# Tuning a nanobody against a Streptomyces carrier domain

The target is a carrier domain-containing protein from Streptomyces.

Target sequence: MTTGPLTGGTTEAGTTAADAAGPYPARIAELWSAALGTPVTAAGHDFFADGGDSFQAALATATVRREWGLEITVQLLIDHPVLREYAERVARLVDER

Starting nanobody, numbered sequentially along the chain: QVQLVESGGGLVQAGGSLRLSCAASGRTSSINYLAWFRQAPGKEREFVAAVSRGGKTYYADSVKGRFTISRDNAKNTVFLQMNSLKPEDTAVYYCAAFVLYISGGPLDVDIYWGQGTQVTVSS

Modelled complex:
Amino acid sequence: MTTGPLTGGTTEAGTTAADAAGPYPARIAELWSAALGTPVTAAGHDFFADGGDSFQAALATATVRREWGLEITVQLLIDHPVLREYAERVARLVDER
Amino acid sequence: QVQLVESGGGLVQAGGSLRLSCAASGRTSSINYLAWFRQAPGKEREFVAAVSRGGKTYYADSVKGRFTISRDNAKNTVFLQMNSLKPEDTAVYYCAAFVLYISGGPLDVDIYWGQGTQVTVSS
């Protein structure tokens, strides 16, 4: 009896890349906080504005890479250092896999 | 490629001290940072400390003031001096080498890992 998933599939079928992007800022904020050793709570938070350096950027990148199985590089964070923008890029990359 | 071998783990009473060592070999001139991570049973591997080639140090808040990282560039060896040890420090400690590079495009990082050394802090 596997026909029940169609109703649950409506929820899954209604999910798009944009919908899947919703939780990324919160989780990425947690990962950035761990790498920086300071809280990251605002969508406008700039990774480097609080003194983030190349090591912390590499650590954050490795952690995000592991979290979603992405082949992102440190350059993504350098090019998009604001949490909201970074999270949007990560969500798009997850969708494109 | 980079190979890392940790040593110095063991059993120690709370409040005691232990010194970990990690010897790097292979393409060691490419290493930008040497680091220590740890993994307690049932938990994710977490950052402990790192040191750059130039001697800049980084510490997790949970170990600041108790742990000291240092490196000997001539011997390609990194050390972690762990003082005032707590039972919460019990974990497998891993050495890691961070290699930052530009491959004709985006800046990236490769991370090489050792096999780990067990540290057990008894109360």
């Amino acid at each position: 009896m596997t026909t029940g998933p169609l109703t649950g599939g409506t929820t899954e079928a209604g999910t798009t890349a944009a919908d899947a992007a919703g939780p990324y800022p919160a989780r990425i904020a947690e990962l950035w906080s761990a790498a920086l050793g300071t809280p990251v709570t605002a969508a406008g938070h700039d990774f480097f504005a609080d003194g983030g350096d190349s090591f912390q950027a590499a650590l954050a990148t490795a952690t995000v890479r592991r979290e979603w199985g992405l082949e992102i590089t440190v350059q993504l964070l350098i090019d998009h250092p604001v949490l909201r923008e970074y999270a949007e890029r990560v969500a798009r990359l997850v969708d494109e896999r | 490629q980079v190979q890392l071998v940790e040593s110095g783990g063991g059993l120690v009473q709370a409040g005691g001290s232990l010194r970990l060592s990690c010897a790097a070999s292979g393409r060691t001139s490419s290493i930008n940072y040497l680091a220590w991570f740890r993994q307690a049973p049932g938990k994710e591997r977490e950052f402990v400390a790192a040191v750059s080639r130039g001697g800049k140090t980084y510490y997790a808040d949970s170990v600041k003031g108790r742990f000291t990282i240092s490196r000997d560039n001539a011997k390609n060896t990194v050390f972690l001096q762990m003082n005032s040890l707590k039972p919460e420090d019990t974990a497998v400690y891993y050495c890691a080498a961070f290699v930052l590079y530009i491959s004709g495009g985006p800046l990236d990082v490769d991370i090489y890992w050792g096999q780990g050394t067990q540290v057990t802090v008894s109360s």

None of these nanobodies was made or tested, and all structures and effects on binding are computed predictions.

## The polar contacts with target Arg65 and Asp53

The first variant carried D108I, in the nanobody's CDR3 loop. Asp108 had formed a salt bridge with the target's Arg65 and rested against its Thr73. The mutation was predicted to impair binding severely, and the variant had no reliable bound structure. Isoleucine offers only hydrocarbon, so it probably left the arginine without a polar partner.

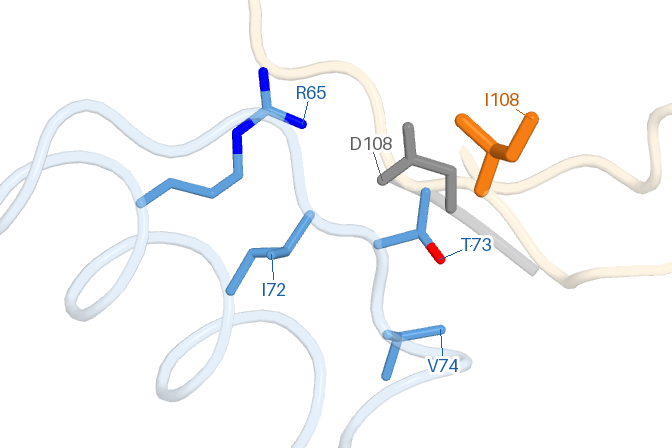
D108I beside target Arg65, Ile72, Thr73 and Val74, with the old side chain in gray, the new one in orange and the target's residues in blue. Dashes in these pictures mark polar contacts in a single prediction; a bond that most other predictions lack is treated as absent in the text.

Y58F removed the hydroxyl from a CDR2 tyrosine that hydrogen-bonded to target Asp53 and lay against Asp53, Phe55 and Gln56. This was expected to hurt badly compared with the starting design. The nanobody could no longer be placed with confidence, which suggests that the ring alone was not enough and that its bond to the aspartate mattered.

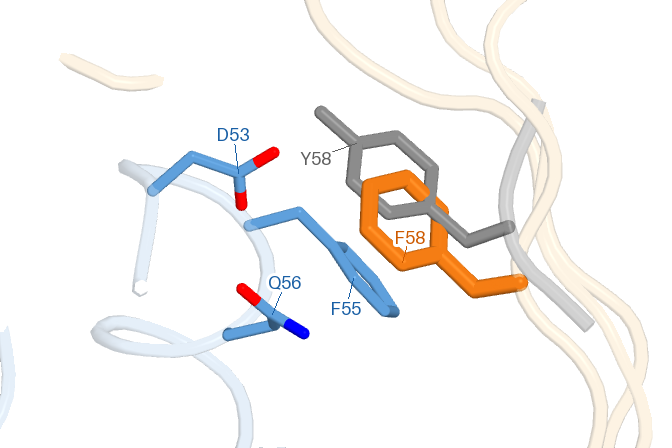
Y58F with target Asp53, Phe55 and Gln56.

With D108E, the aspartate that paired with target Arg65 and touched Thr73 grew by one carbon but kept its charge. The prediction was that this would be very harmful, and no dependable complex emerged. A negative charge was evidently insufficient; glutamate may reach too far to meet the arginine while the loop stays seated.

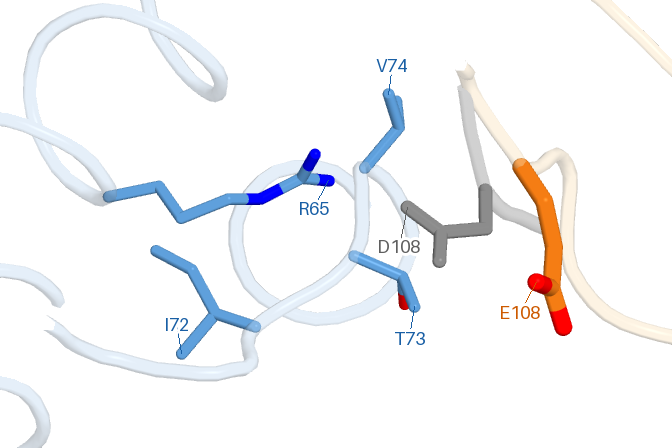
D108E with target Arg65, Ile72, Thr73 and Val74.

## The nonpolar patch around target Phe55

F98S replaced a CDR3 phenylalanine that leaned on Phe55, Ala58 and Leu59, all on one target helix. Binding was predicted to be greatly impaired, and the nanobody's position became uncertain. Serine is small and polar, so it likely left a gap over the nonpolar surface that the ring had covered.

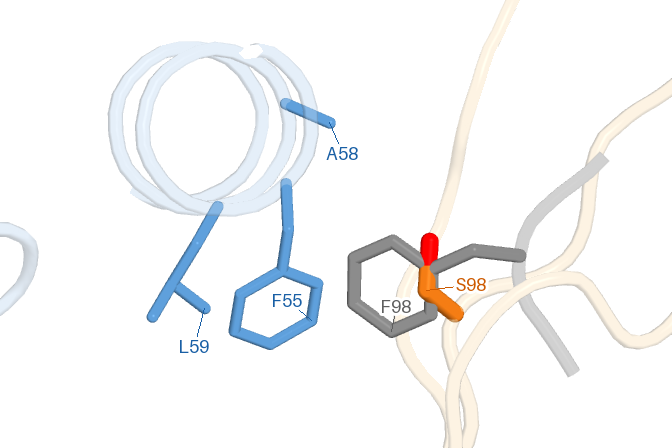
F98S with target Phe55, Ala58 and Leu59.

In CDR1, Y33P exchanged a tyrosine that hydrogen-bonded to target Ser54 and pressed against Phe55. It was expected to hurt a great deal, and the variant lacked a convincing binding mode. Proline has neither the hydroxyl nor the aromatic ring, and its constrained backbone may also have reshaped the loop.

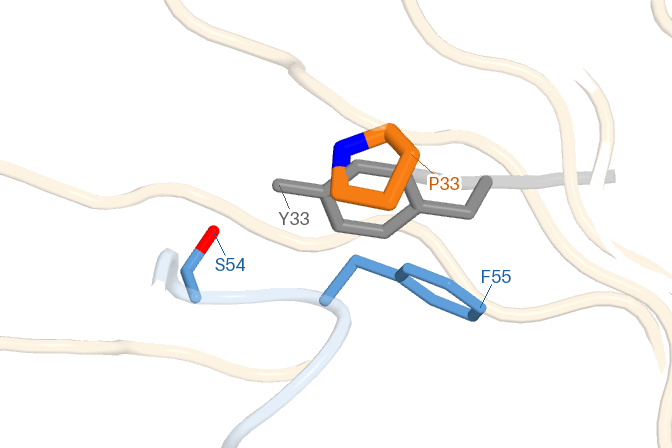
Y33P with target Ser54 and Phe55.

A50F put an aromatic ring in CDR2 where the methyl group of Ala50 had touched target Phe55. The mutation was predicted to be highly harmful, with no trustworthy placement on the target. The nanobody's Tyr33, Phe47, Tyr58 and Phe98 already surrounded Phe55, so the new ring probably took space that the target's own ring needed.

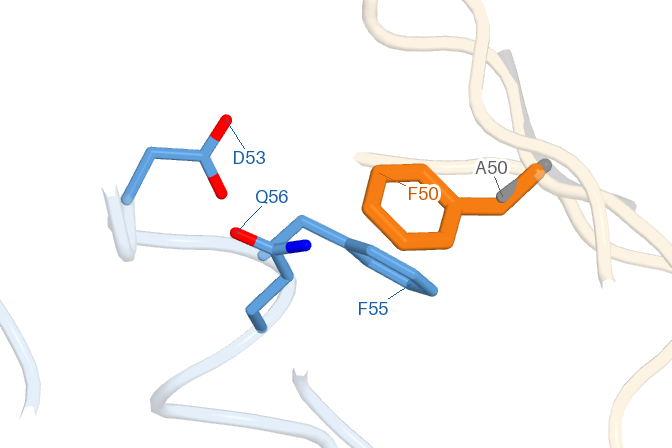
A50F, overlaid on the earlier design's pose, with target Asp53, Phe55 and Gln56.

## CDR3 along target Thr73 to Ile78

L107Q changed a leucine whose side chain lay on target Val74 and whose backbone hydrogen-bonded to Thr73, Val74 and Gln75. It was predicted to impair binding, though less drastically than the earlier mutations, and the bound arrangement was uncertain. Glutamine can in principle make the same backbone bonds, so the likelier problem was a polar side chain against a nonpolar valine.

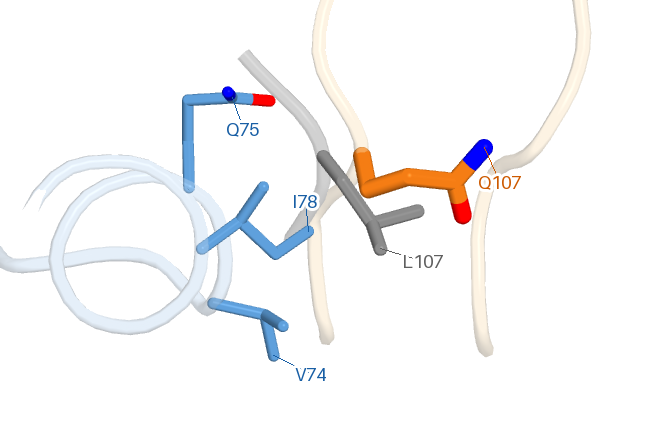
L107Q with target Val74, Gln75 and Ile78.

Next door, D108N turned the aspartate that paired with target Arg65 and touched Thr73 into a neutral amide. This was predicted to improve binding substantially, and the variant became the running best. Asn108 hydrogen-bonded to Arg65 and stayed against Thr73. Elsewhere, the nanobody's Leu107 gained contact with target Ile78, while its Glu44 lost a salt bridge to target Arg66.

Asparagine has almost the same shape as aspartate, unlike isoleucine or glutamate. The site may favor a polar group of just that reach, and a neutral one costs less to pull out of water.

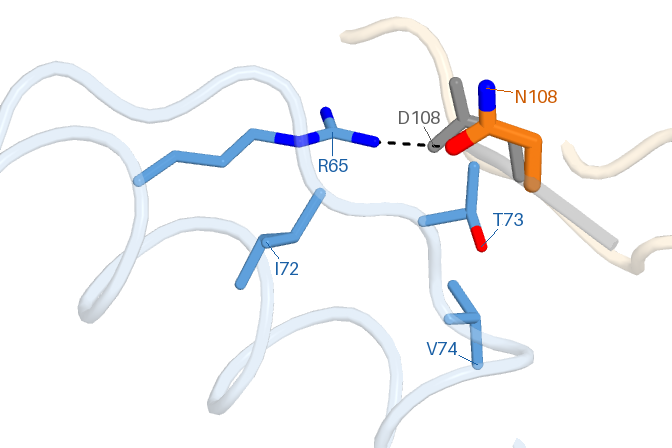
D108N with target Arg65, Ile72, Thr73 and Val74.

## Around target Ser54 and Asp53

On the Asn108 background, L100F enlarged a CDR3 leucine that only grazed target Ser54 and Ala58. It was expected to hurt considerably. Phe100 did settle against both residues, but the nanobody's Phe98 lost contact with target Leu59, and Leu107 lost its bonds to the backbone of target Val74 and Gln75. The ring seems to have made room for itself by shifting CDR3 away from more valuable contacts.

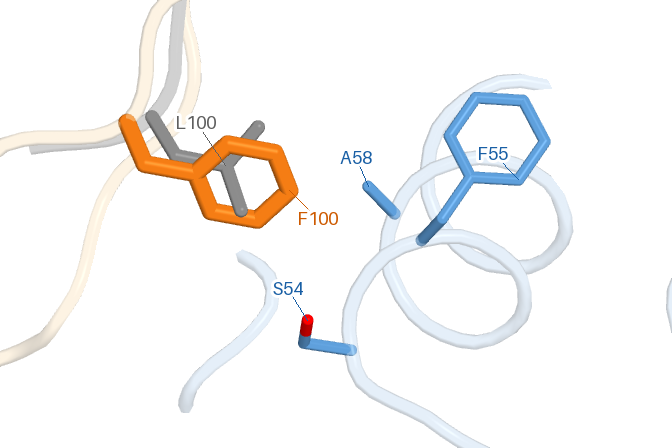
L100F with target Ser54, Phe55 and Ala58.

Y58H placed a smaller, polar ring where Tyr58 had bonded to target Asp53 and packed against Asp53, Phe55 and Gln56. Relative to the running best, it was predicted to be very harmful. His58 kept a hydrogen bond to Asp53 and still touched Phe55 and Gln56, but no longer packed against the aspartate. That is a modest difference for so large an effect. Taken with Y58F, it hints that both tyrosine's length and its hydroxyl were needed.

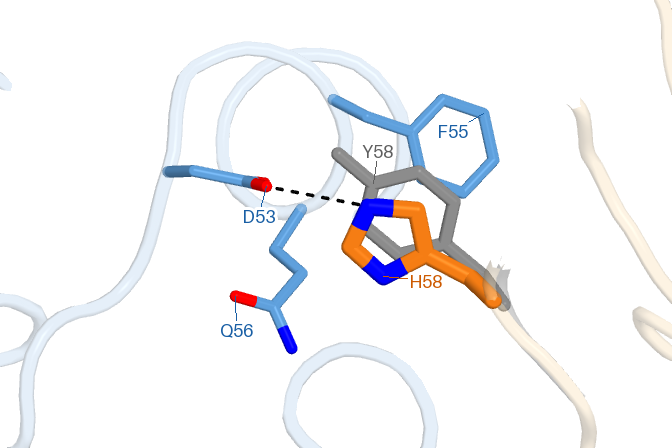
Y58H with target Asp53, Phe55 and Gln56.

Y58K swapped the same tyrosine, with its bond to target Asp53 and its contacts with Phe55 and Gln56, for a positively charged chain. Binding was predicted to be strongly impaired, and no credible complex was found. Lysine could in principle pair with Asp53, but the nanobody's Lys56 already did so, and a flexible chain is probably a poor substitute for a flat ring.

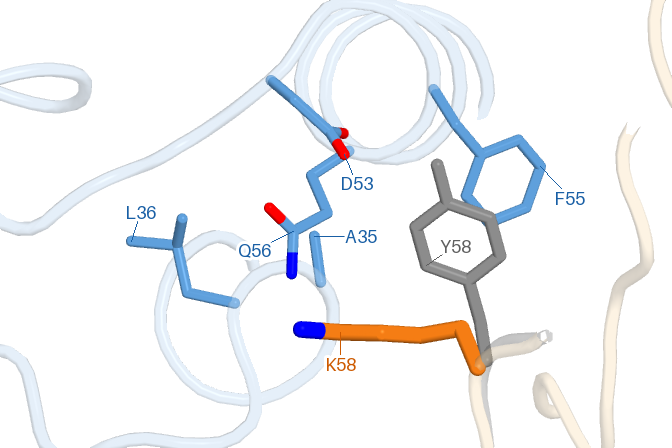
Y58K, overlaid on the earlier design's pose, with target Ala35, Leu36, Asp53, Phe55 and Gln56.

## Nanobody positions 106 to 109

V109W introduced the largest side chain at a valine that sat against target Ala58 and Val74 and hydrogen-bonded to Arg65 through its backbone. This was expected to hurt severely, and the variant had no well-defined position on the target. The space between those target residues was probably too small for tryptophan.

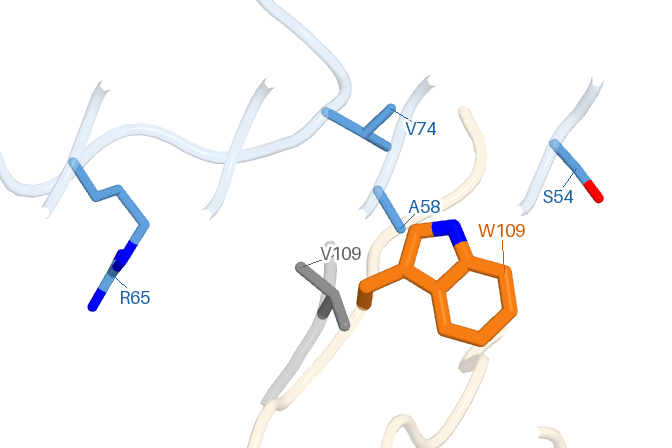
V109W with target Ser54, Ala58, Arg65 and Val74.

N108S shortened the asparagine that bonded to target Arg65 and touched Thr73. The change was predicted to be very harmful, leaving the bound structure in doubt. Serine is also neutral and polar, but may be too short to span both contacts. With the isoleucine and glutamate results, this pointed to a need for the size and polar tip that aspartate and asparagine share.

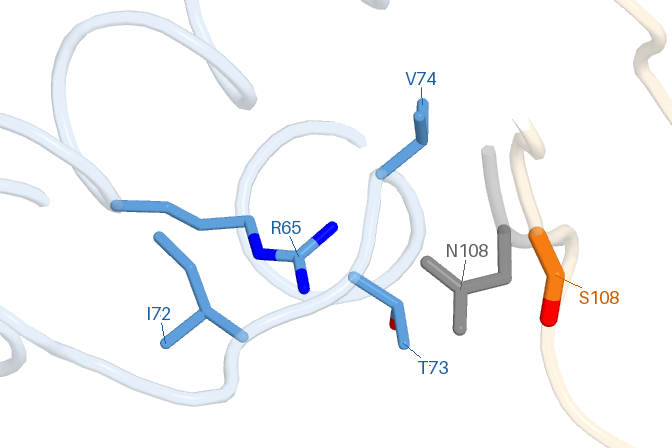
N108S with target Arg65, Ile72, Thr73 and Val74.

P106I replaced a proline that, in the running best, touched target Gln75. It was expected to help, and the variant carrying both P106I and D108N became the running best. Ile106 lay against Thr73 as well as Gln75, recovering a contact that proline had made in the starting design. Its branched side chain probably covered this surface better, and removing proline may have let the backbone relax.

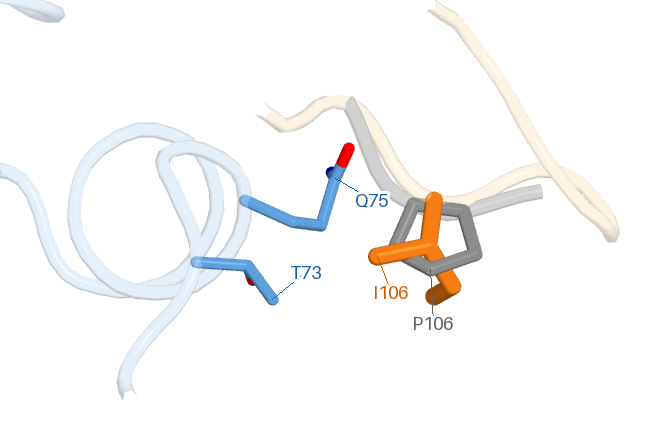
P106I with target Thr73 and Gln75.

## CDR3 and the helix from target Ser54 to Arg65

L100F was then tried on the P106I/D108N background, where Leu100 rested against target Ser54. The mutation was predicted to impair binding, though by less than before. Phe100 reached both Ser54 and Ala58, but Leu107 again lost its bonds to the backbone of target Val74 and Gln75, and Asn108 lost its bond to Arg65. The repeated pattern supported the idea that a ring here displaces the later part of CDR3.

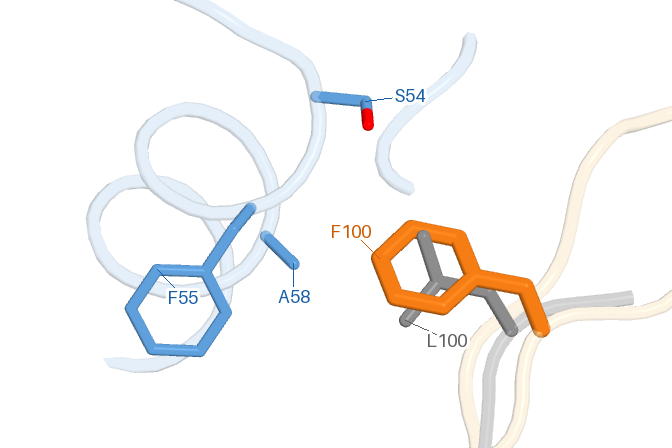
L100F with target Ser54, Phe55 and Ala58.

I102S put a small polar residue in place of a CDR3 isoleucine that had no consistent contact with the target. It was predicted to be helpful and joined P106I and D108N in the running best. Ser102 made no lasting contact either, and the only new feature was the nanobody's Arg45 lying near target Arg66, a normally unfavorable pairing of like charges. The contacts do not explain the gain, although serine may have suited the loop's shape or its exposure to water.

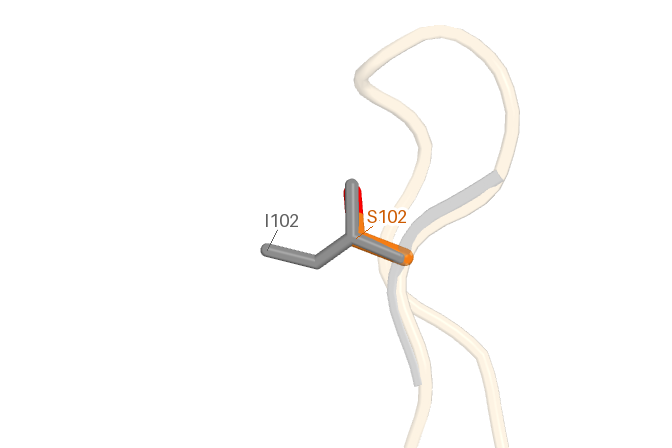
I102S, with no target residue close enough to be drawn.

V109F brought a ring to the valine that touched target Ala58 and Val74 and made a backbone bond to Arg65. A large impairment of binding was predicted. Phe109 spread over target Ala58, Thr61, Ala62, Arg65 and Val74, but the backbone bond was gone, and the nanobody's Arg45 moved away from target Arg66. As with tryptophan, the likely cause was excess bulk: a side chain can touch more of the target while wedging the loop out of place.

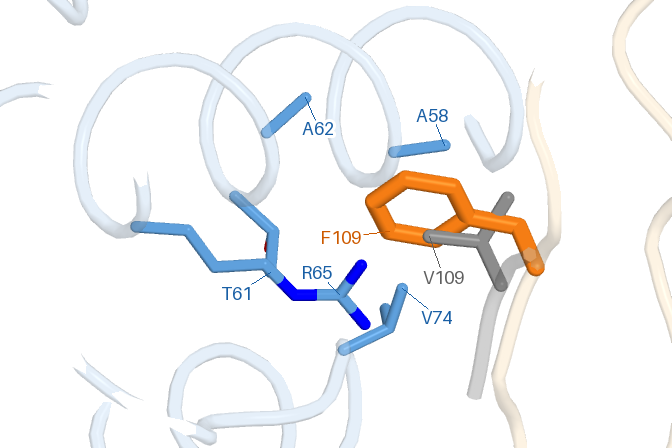
V109F with target Ala58, Thr61, Ala62, Arg65 and Val74.

L100Y set a hydroxyl-bearing ring where Leu100 only brushed target Ser54 and Ala58. It was expected to hurt markedly. Tyr100 packed against both and hydrogen-bonded to the backbone of Ser54. However, the nanobody's Phe98 lost target Leu59, Leu107 lost its bond to the backbone of Val74, and Arg45 no longer sat near Arg66. Every aromatic variant at position 100 broke that Val74 bond, suggesting that the local gains did not pay for disturbing the loop.

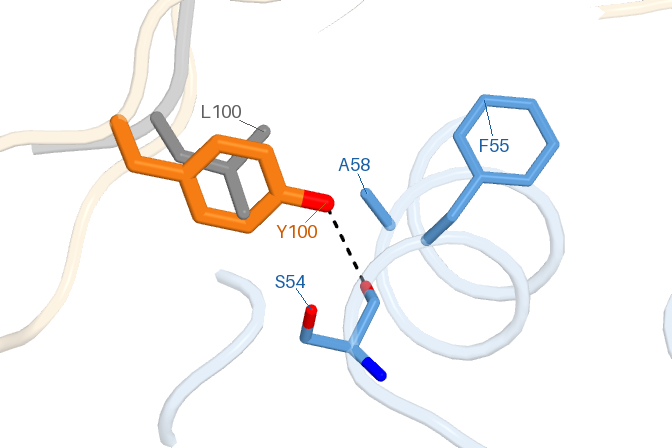
L100Y with target Ser54, Phe55 and Ala58.

## What this target wants from a binder

The best design overall was I102S/P106I/D108N. It was predicted to bind far better than the starting nanobody, with a confidently modelled interface.

Final sequence: QVQLVESGGGLVQAGGSLRLSCAASGRTSSINYLAWFRQAPGKEREFVAAVSRGGKTYYADSVKGRFTISRDNAKNTVFLQMNSLKPEDTAVYYCAAFVLYSSGGILNVDIYWGQGTQVTVSS

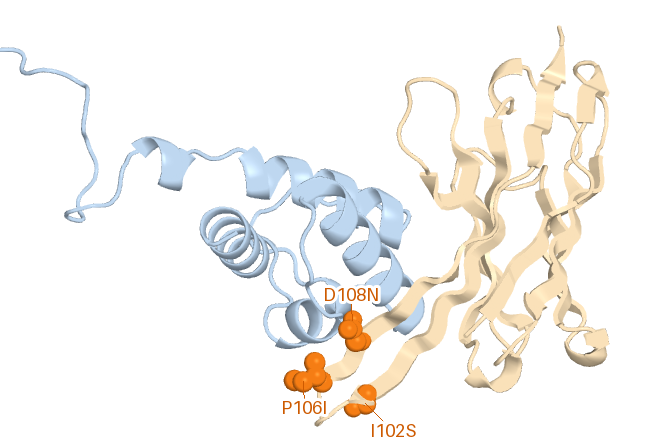
The whole final complex, with the target in pale blue, the nanobody in pale orange and the side chains that differ from the start as orange spheres.

The predictions favor an aromatic cradle around target Phe55 and Leu59, formed by the nanobody's Tyr33, Phe37, Phe47, Tyr58 and Phe98, with a small alanine at position 50 to leave room. Tyrosine appears best at position 58, where it combines packing with a hydrogen bond to target Asp53. Lys56 also pairs with that aspartate, although it was never varied, and neither were Phe37 and Phe47.

Along CDR3, they favor isoleucine at 106 against target Thr73 and Gln75, and leucine at 107 against Val74 and Ile78, with its backbone bonded to that of Val74 and Gln75. Neutral asparagine suits position 108 beside target Arg65, and compact valine suits 109. Serine is preferred to isoleucine at 102, for reasons that remain unclear.

The predictions argue against aromatic rings at nanobody positions 50, 100 and 109, against losing the rings at 33, 58 and 98, and against a longer, shorter or nonpolar side chain at 108. Above all, they disfavor adding contacts at the expense of the backbone hydrogen bonds that hold CDR3 against the target.